Reading the interface between a minibinder and RidA

The surface this binder covers is an exposed strand edge, a neighbouring helix and nearby loops on RidA, an enamine deaminase from Bacteroidota. All structures and outcomes here are computed predictions, untested by experiment.

Target sequence: MRKQFFLSVATLLSVASCVHAQSDKFSVQLINPPEVVQPNGYSQAAVIDLGVSKMVILSGQVPLNVKGELIGKDNFEQQAEQVFVNIQKMITAAGGKMSDIVKLSYFILDTKHLKTLRAVRDKYIDVQHPPASTLVQVSGLFRDDVLLEIEATAVINLPKH

Starting binder: VEVFVAPASELEAIKERLLREIAREMPGATPEELRAELRRRHTIIMPFGGDDPNDPVVIIQRN

Backbone model:
């Protein structure tokens, strides 16, 4: 009789501990996927667990390859392409796809490139369900040879089962 | 600091006018130098979606 009671109490305590450990806390991971340039003094993305989904907040992406080399010097189209490739690599590393993007923020030096930027963008986003969008022409970016920077936020639904 | 709003369809014409004003202030400046000064004096904020000529463009001018 005491042995059966002891096993029942241990089982209840184990279940209660599991339930308590699953309380309302969320988790945040700061990631630097190896497929993009390694940052200094910041993280490339924050991944926030929301339960049935996760939110991914990217640092602004610039037209650098994984070695930190500029792609598309003096060529806005080539720079825009590399930035979207970097965003795609980041979203893929977080377990998502480009259609999971809910916000794009664009920082450019010259609005003369808007048609080119739109044409490049439309190869990568879901044009039927476009994300929230803000564009700013700024006076400068982190380097003189960088013509644009794009910041993305995604919400990724986690698989069923 | 001045702030004004214009339709997106007018943006390039506004930029050309502002560039001519800067050129009068900077005789001998190269086209690249004039465009750099235009960027230094103006911030442009807009939605970026389709090519809607009526999208609002906010222009912030620093003198």
């Amino acid at each position: 009789m005491r042995k059966q009671f002891f096993l029942s109490v241990a089982t209840l305590l184990s279940v209660a501990s599991c339930v308590h450990a699953q309380s309302d806390k969320f988790s945040v991971q700061l990631i630097n996927p190896p497929e993009v340039v390694q940052p200094n003094g910041y993280s490339q993305a924050a991944v926030i667990d929301l339960g049935v989904s996760k939110m991914v907040i990217l640092s602004g992406q610039v037209p650098l390859n994984v070695k930190g080399e500029l792609i598309g010097k003096d060529n806005f189209e080539q720079q825009a392409e590399q930035v979207f490739v970097n965003i795609q690599k980041m979203i893929t590393a977080a377990g998502g796809k480009m259609s999971d993007i809910v916000k794009l923020s664009y920082f450019i030096l010259d609005t003369k490139h808007l048609k080119t930027l739109r044409a490049v963008r439309d190869k990568y986003i879901d044009v039927q369900h476009p994300p929230a969008s803000t564009l700013v022409q700024v006076s400068g970016l982190f380097r003189d040879d960088v013509l644009l920077e794009i910041e993305a936020t995604a919400v990724i639904n986690l698989p069923k089962h | 600091v001045e702030v004004f709003v214009a339709p997106a369809s007018e943006l390039e014409a506004i930029k050309e006018r502002l560039l001519r004003e800067i050129a009068r202030e900077m005789p001998g400046a190269t086209p690249e130098e004039l465009r750099a000064e235009l960027r230094r004096r103006h911030t442009i904020i807009m939605p970026f979606g389709g090519d809607d000529p009526n999208d609002p463009v906010v222009i912030i001018q620093r003198n």

Substitutions always refer to the 63-residue binder, and every residue numbered above 100 belongs to the target. Each candidate is compared with the template, the best design so far.

Is complex formation predicted to be favoured by p.Arg39Glu/p.Gly49Ser? Arg39, in the binder's second helix, rests on Leu109, and the backbone of loop residue Gly49 hydrogen-bonds to Arg118 and Arg121. It is strongly disfavoured. No reliable pose emerges, so neither substitution can be singled out.

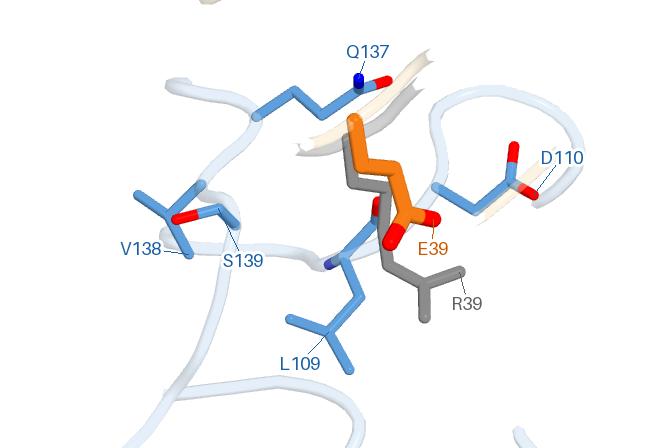
Close-up of p.Arg39Glu near Leu109 and Asp110, with the old side chain gray, the new one orange and target residues blue. Only one of the repeated predictions is pictured each time, with dashes for its possible hydrogen bonds; a bond that most other predictions lack is treated as absent in the text.

Would p.Glu12Lys/p.Asp51Ala be a step backward? Glu12, in the first helix, grazes Thr111 and Lys112, while loop residue Asp51 lies against Arg118. Yes, predicted binding worsens greatly. The placement becomes uncertain, perhaps because a negative charge is lost beside the target's arginine.

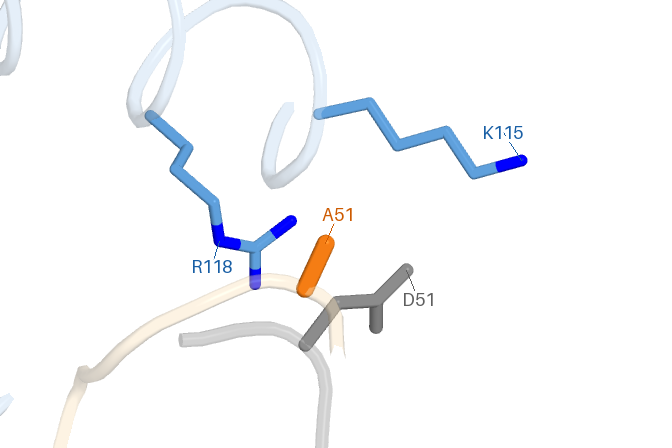
Position 51 in p.Asp51Ala, with Lys115 and Arg118.

What is the verdict on p.Glu12Lys/p.Arg40Pro? Glu12 is again peripheral, and Arg40, in the second helix, only brushes Ser139. The prediction is neutral, and the template stays. Lys12 makes no lasting contact, Pro40 still brushes Ser139, and the binder's Lys15 and His42 gain hydrogen bonds to Gln137. Since Lys12 is tolerated here, suspicion for the previous result falls on Ala51.

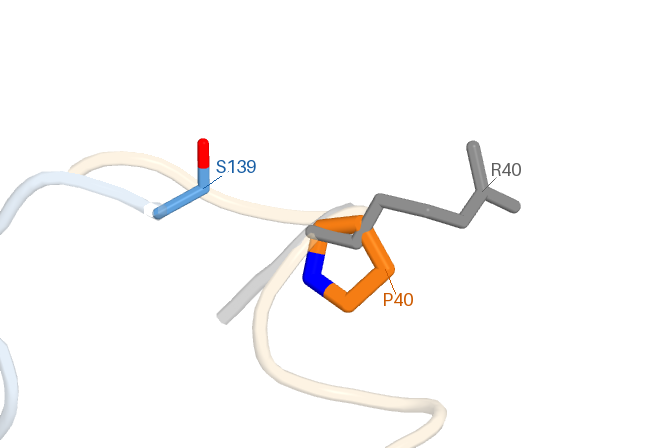
The p.Arg40Pro substitution beside Ser139.

Does p.Lys15Met/p.Gly49Tyr favour the modelled complex? Lys15, in the first helix, forms a salt bridge with Asp110 and a hydrogen bond with Thr111; Gly49 holds the two target arginines through its backbone. The complex is heavily disfavoured. No dependable pose is found. Methionine cannot make the salt bridge, and tyrosine may crowd the loop.

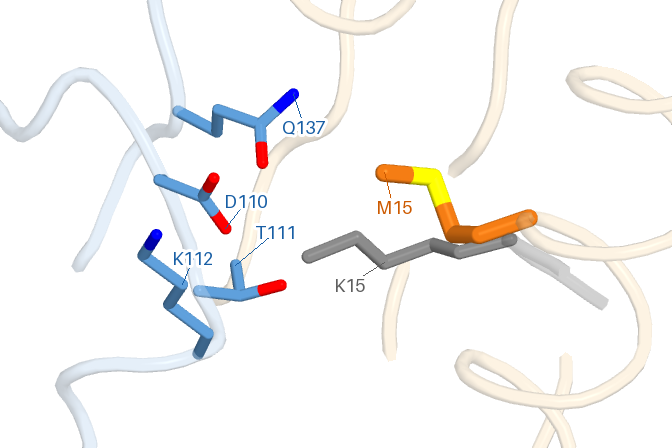
The p.Lys15Met variant laid onto the template's pose, near Asp110 and Thr111.

Would p.Phe48Trp/p.Gly49Asn set the binder back? Loop residue Phe48 nestles among Tyr106, Leu114, Leu117, Arg118, Arg121 and Leu135, its backbone bonding to Arg121 and Ser133, next to Gly49 and its arginine bonds. Yes, modelled binding worsens. Trp48 keeps the packing but loses its bond to Arg121, and Asn49 loses the bond to Arg118. The larger side chains probably displace the loop.

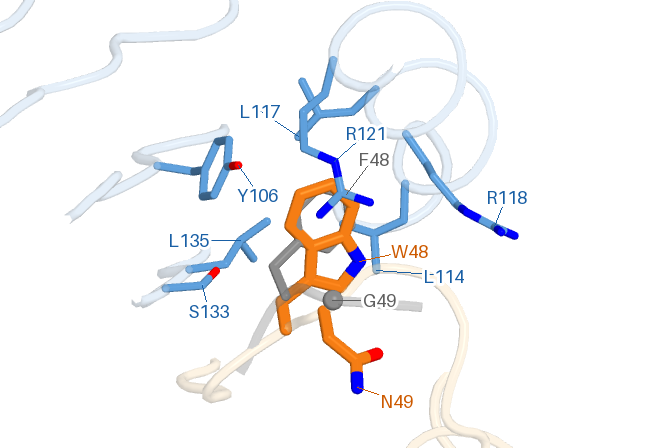
The p.Phe48Trp/p.Gly49Asn pair among Tyr106, Leu114, Arg118 and Arg121.

How should p.Lys15Glu/p.Asp51Gln be judged? Lys15 engages Asp110 and Thr111, and Asp51 leans on Arg118. Detrimental, by prediction. Glu15 keeps the Thr111 hydrogen bond but loses the salt bridge, while Gln51 still touches Arg118. Both changes plausibly weaken the charge match.

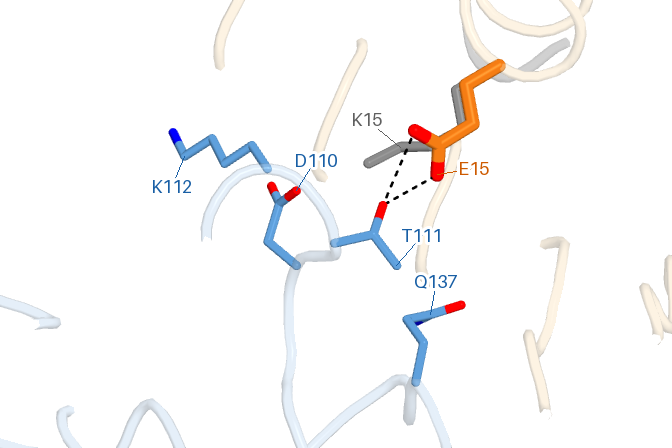
Position 15 in p.Lys15Glu, with Asp110, Thr111 and Lys112.

Is association expected to be favoured by p.Ile44Phe/p.Phe48Glu? Ile44, in the binder's second strand, touches Thr111 and pairs backbones with Gln137; Phe48 fills its pocket. It is sharply disfavoured. The binder has no trustworthy placement. A carboxylate among leucines is probably costly, though Phe44 may contribute.

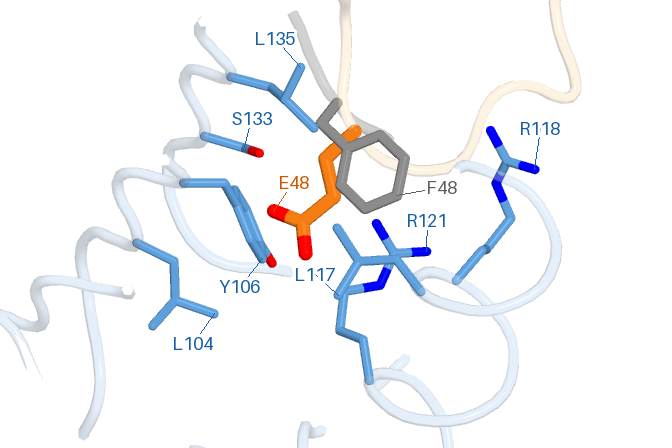
The p.Phe48Glu variant laid onto the template's pose, among Tyr106, Leu117 and Leu135.

Would p.Arg39Tyr/p.Pro47Tyr lose ground? Arg39 lies on Leu109, and loop residue Pro47 skims Ser133. Yes, predicted binding is far worse. No clear pose remains. Proline may shape the loop leading into Phe48, but its role cannot be separated from the arginine's.

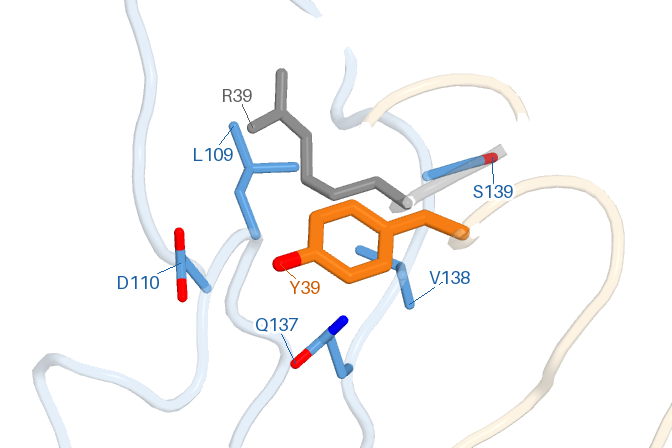
The p.Arg39Tyr substitution near Leu109, Val138 and Ser139.

What is the verdict on p.Arg39Gly/p.Arg62Lys? Arg39 covers Leu109, whereas Arg62, near the binder's end, has no stable target contact. The computed effect is detrimental. Gly39 only grazes Gln137 and Ser139, and Lys62 stays uninvolved, so lost packing on Leu109 is the likelier cause.

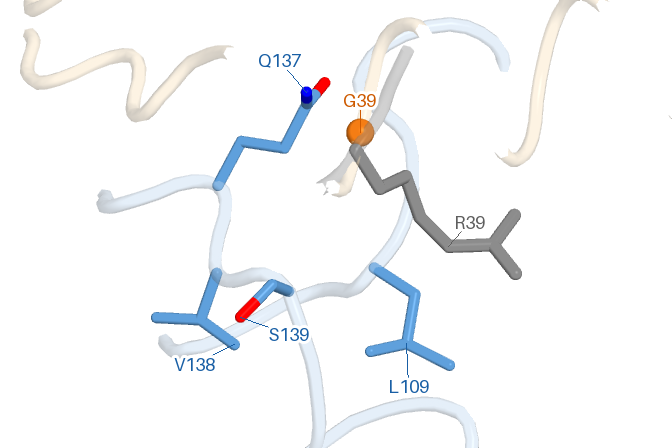
Position 39 in p.Arg39Gly, with Leu109, Gln137 and Ser139.

Does p.Ile45Tyr/p.Met46Phe favour predicted complex formation? In the second strand, Ile45 sits on Val136, while Met46 touches Leu114 and pairs backbones with Leu135. Formation is disfavoured. Tyr45 adds Thr134 and Phe46 adds Thr111, but the binder's Leu11 and Ile44 leave Thr111 and the Lys15 salt bridge breaks. The rings may push the first helix aside.

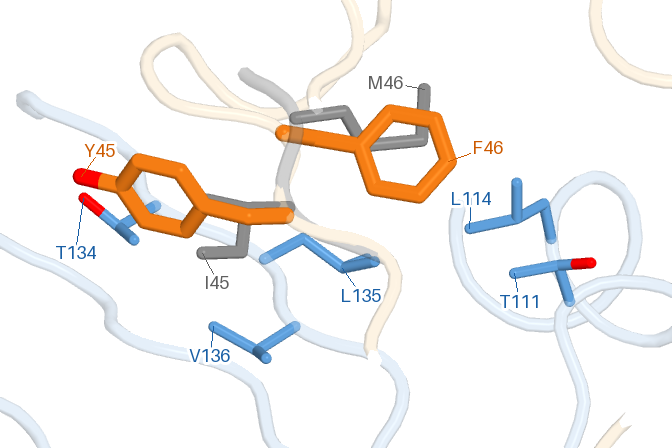
The p.Ile45Tyr/p.Met46Phe pair against Leu114, Leu135 and Val136.

Would p.Lys15Trp/p.Phe48Leu be a step backward? Lys15 holds Asp110 and Thr111, and Phe48 occupies the pocket. Yes, a large one in the prediction. Trp15 trades its polar bonds for packing on Gln137, Leu48 no longer reaches Leu114, and the binder's Leu11 slips off Thr111. Two anchors seem to loosen together.

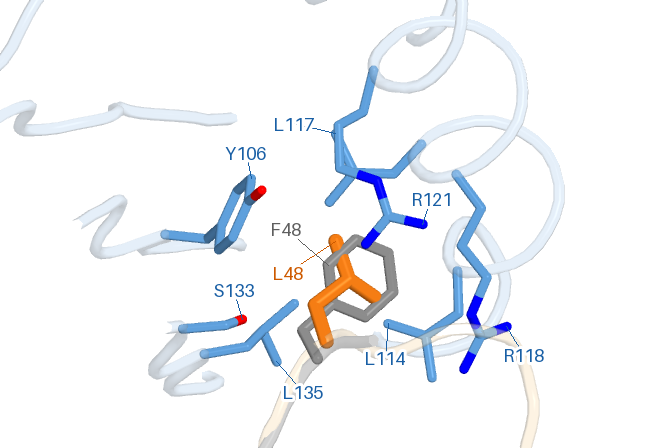
The p.Phe48Leu substitution among Tyr106, Leu114, Leu117 and Leu135.

How does p.Lys15Arg/p.Arg39Lys fare? Lys15 bonds to Asp110 and Thr111, while Arg39 rests on Leu109. It is predicted to be very detrimental. Both new residues form salt bridges with Asp110, but the Thr111 hydrogen bond and Leu109 packing disappear. A second bridge to one aspartate may be poor compensation.

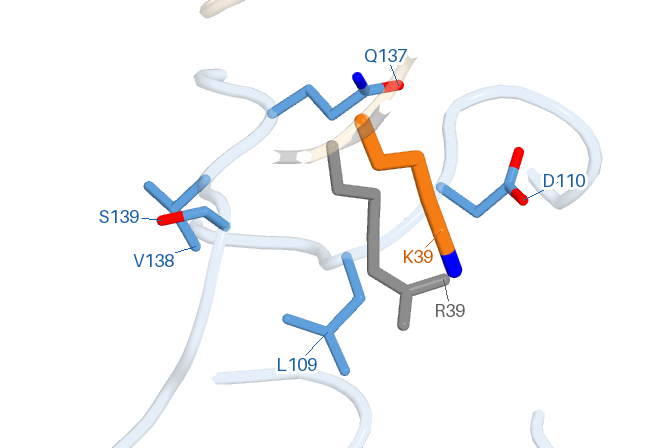
Position 39 in p.Arg39Lys, with Leu109 and Asp110.

Is the modelled complex favoured by p.Phe48Ile/p.Gly49Asn? Phe48 fills the pocket, and Gly49 bonds to Arg118 and Arg121. It is strongly disfavoured. Ile48 keeps backbone hydrogen bonds but stops packing against Leu114 and both arginines, Asn49 makes only glancing contacts, and Ile44 leaves Thr111. Tryptophan fared less badly alongside the same Asn49, suggesting that the pocket prefers a broad ring.

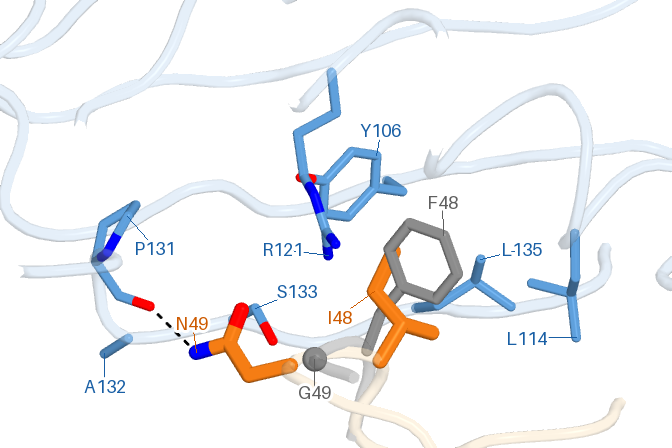
The p.Phe48Ile/p.Gly49Asn pair near Tyr106, Arg121, Ser133 and Leu135.

Would p.Arg35Met/p.Gly50Asp set the binder back? Arg35, in the second helix, sits near the like-charged Lys112, and loop residue Gly50 just brushes Arg118. No, it is a predicted step forward, and both substitutions enter the template. Met35 packs against Asp110, and Asp50 forms a salt bridge with Arg121. Relieved repulsion and the new charge pair could each help.

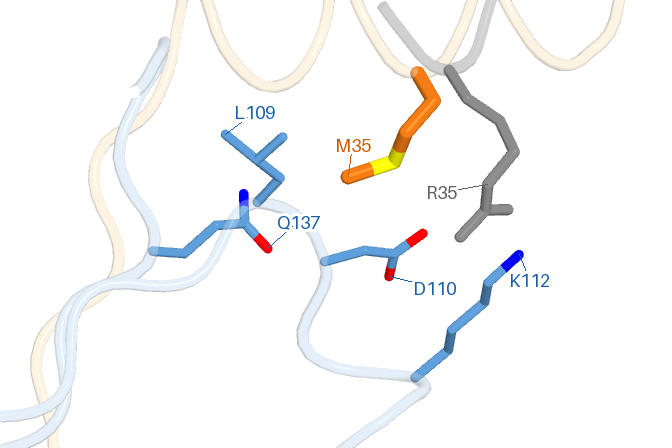
The p.Arg35Met substitution beside Asp110 and Lys112.

What is the verdict on p.His42Asn/p.Ile44Lys? In the second strand, His42 grazes Gln137, while Ile44 packs against it and pairs with its backbone. The prediction is severely detrimental. No credible pose results; replacing a strand-favouring hydrophobic residue with a charged one may unsettle the pairing.

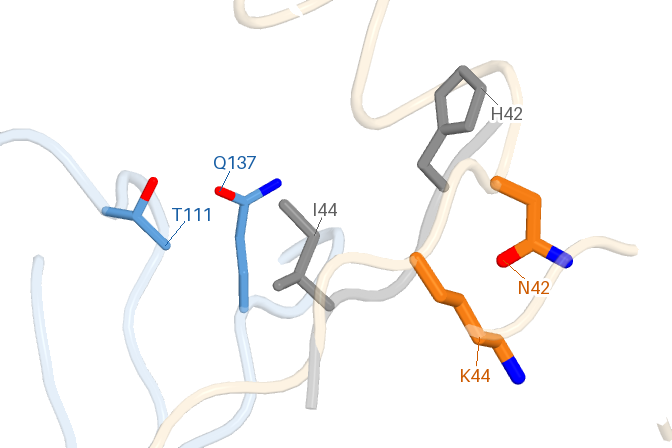
The p.Ile44Lys variant laid onto the template's pose, beside Thr111 and Gln137.

Is association expected to be favoured by p.Arg40Glu/p.Ile44Thr? Arg40 skims Ser139, and Ile44 meets Gln137 through both side chain and backbone. It is disfavoured. Glu40 still skims Ser139, while Thr44 keeps the backbone bond but loses the packing, which suggests that isoleucine's nonpolar bulk matters.

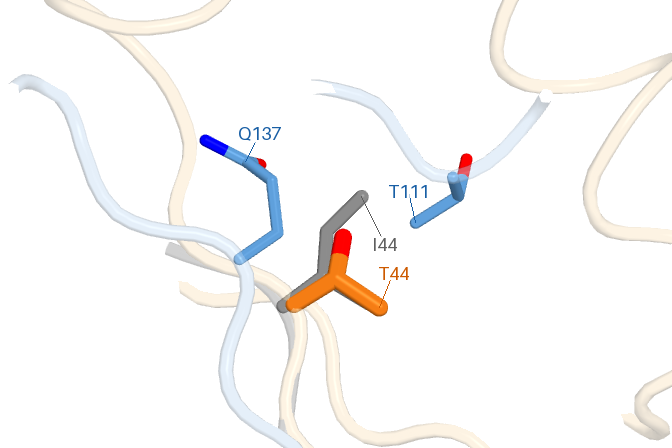
Position 44 in p.Ile44Thr, with Thr111 and Gln137.

Would p.Arg39Phe/p.Pro47Ala lose ground? In this template Arg39 lies against Leu109 and Ser139, and Pro47 brushes Ser133. Yes, modelled binding worsens greatly. The pose is again unresolved, and either the lost arginine or a floppier loop could be responsible.

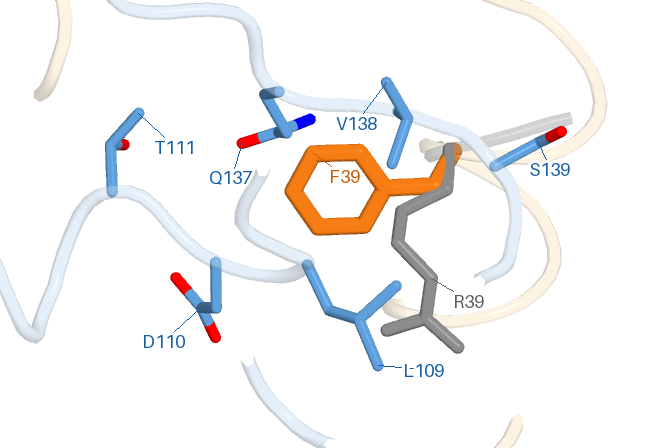
The p.Arg39Phe variant laid onto the template's pose, near Leu109 and Ser139.

How should p.Lys15Arg/p.His42Phe be judged? Lys15 bonds to Asp110 and Thr111, and His42 lightly touches Gln137. Beneficial, by prediction, and both substitutions are kept. Arg15 retains the salt bridge, gives up the Thr111 bond and packs against Lys112 despite their like charges. Phe42 still only grazes Gln137, while Arg39 gains a hydrogen bond to the Ser139 backbone. The contacts do not settle which change helps, but the earlier setback with Arg15 now looks more attributable to Lys39.

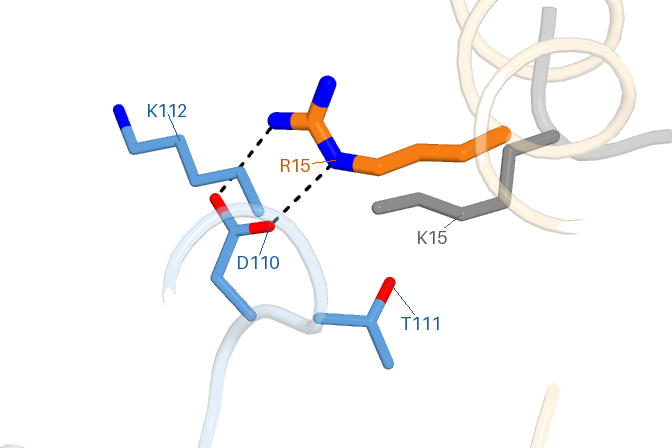
The p.Lys15Arg substitution beside Asp110, Thr111 and Lys112.

This candidate is the overall best, carrying p.Lys15Arg/p.Arg35Met/p.His42Phe/p.Gly50Asp. It is predicted to be far better than the starting binder, with a confidently modelled interface, although the Asp50 salt bridge is not among its steady contacts.

Final binder: VEVFVAPASELEAIRERLLREIAREMPGATPEELMAELRRRFTIIMPFGDDDPNDPVVIIQRN

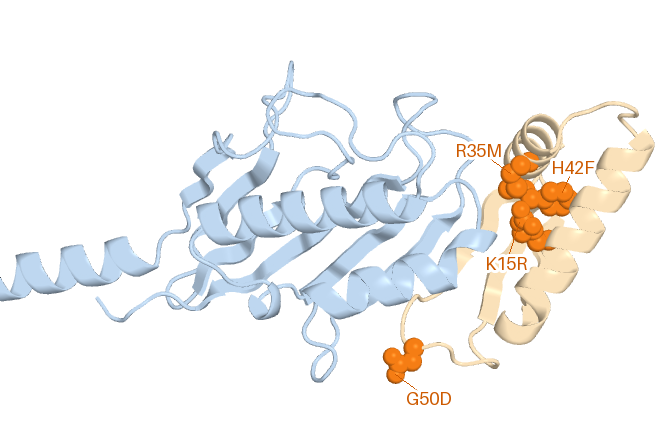
The whole final complex, with the target pale blue, the binder pale orange and side chains that differ from the start as orange spheres.

The predictions favour a binder whose strand pairs with the target's Leu135 and Gln137, using nonpolar, non-aromatic side chains at Ile44, Ile45 and Met46. They favour phenylalanine at 48 in the pocket around Tyr106, Leu114, Leu117 and Leu135, glycine at 49 for backbone bonds to Arg118 and Arg121, and acidic residues at 50 and 51 near those arginines. On the helices, they favour Leu11 on Thr111, a positive residue at 15 facing Asp110, an uncharged one at 35, and arginine at 39 across Leu109, Val138 and Ser139.

Because substitutions came in pairs, these preferences are inferences. The predictions argue against polar residues or a ring at 44, rings at 45 and 46 together, side chains at 49, loss of the positive charge at 15, and replacement of Arg39, Pro47, Phe48 or Asp51, even by a similar residue.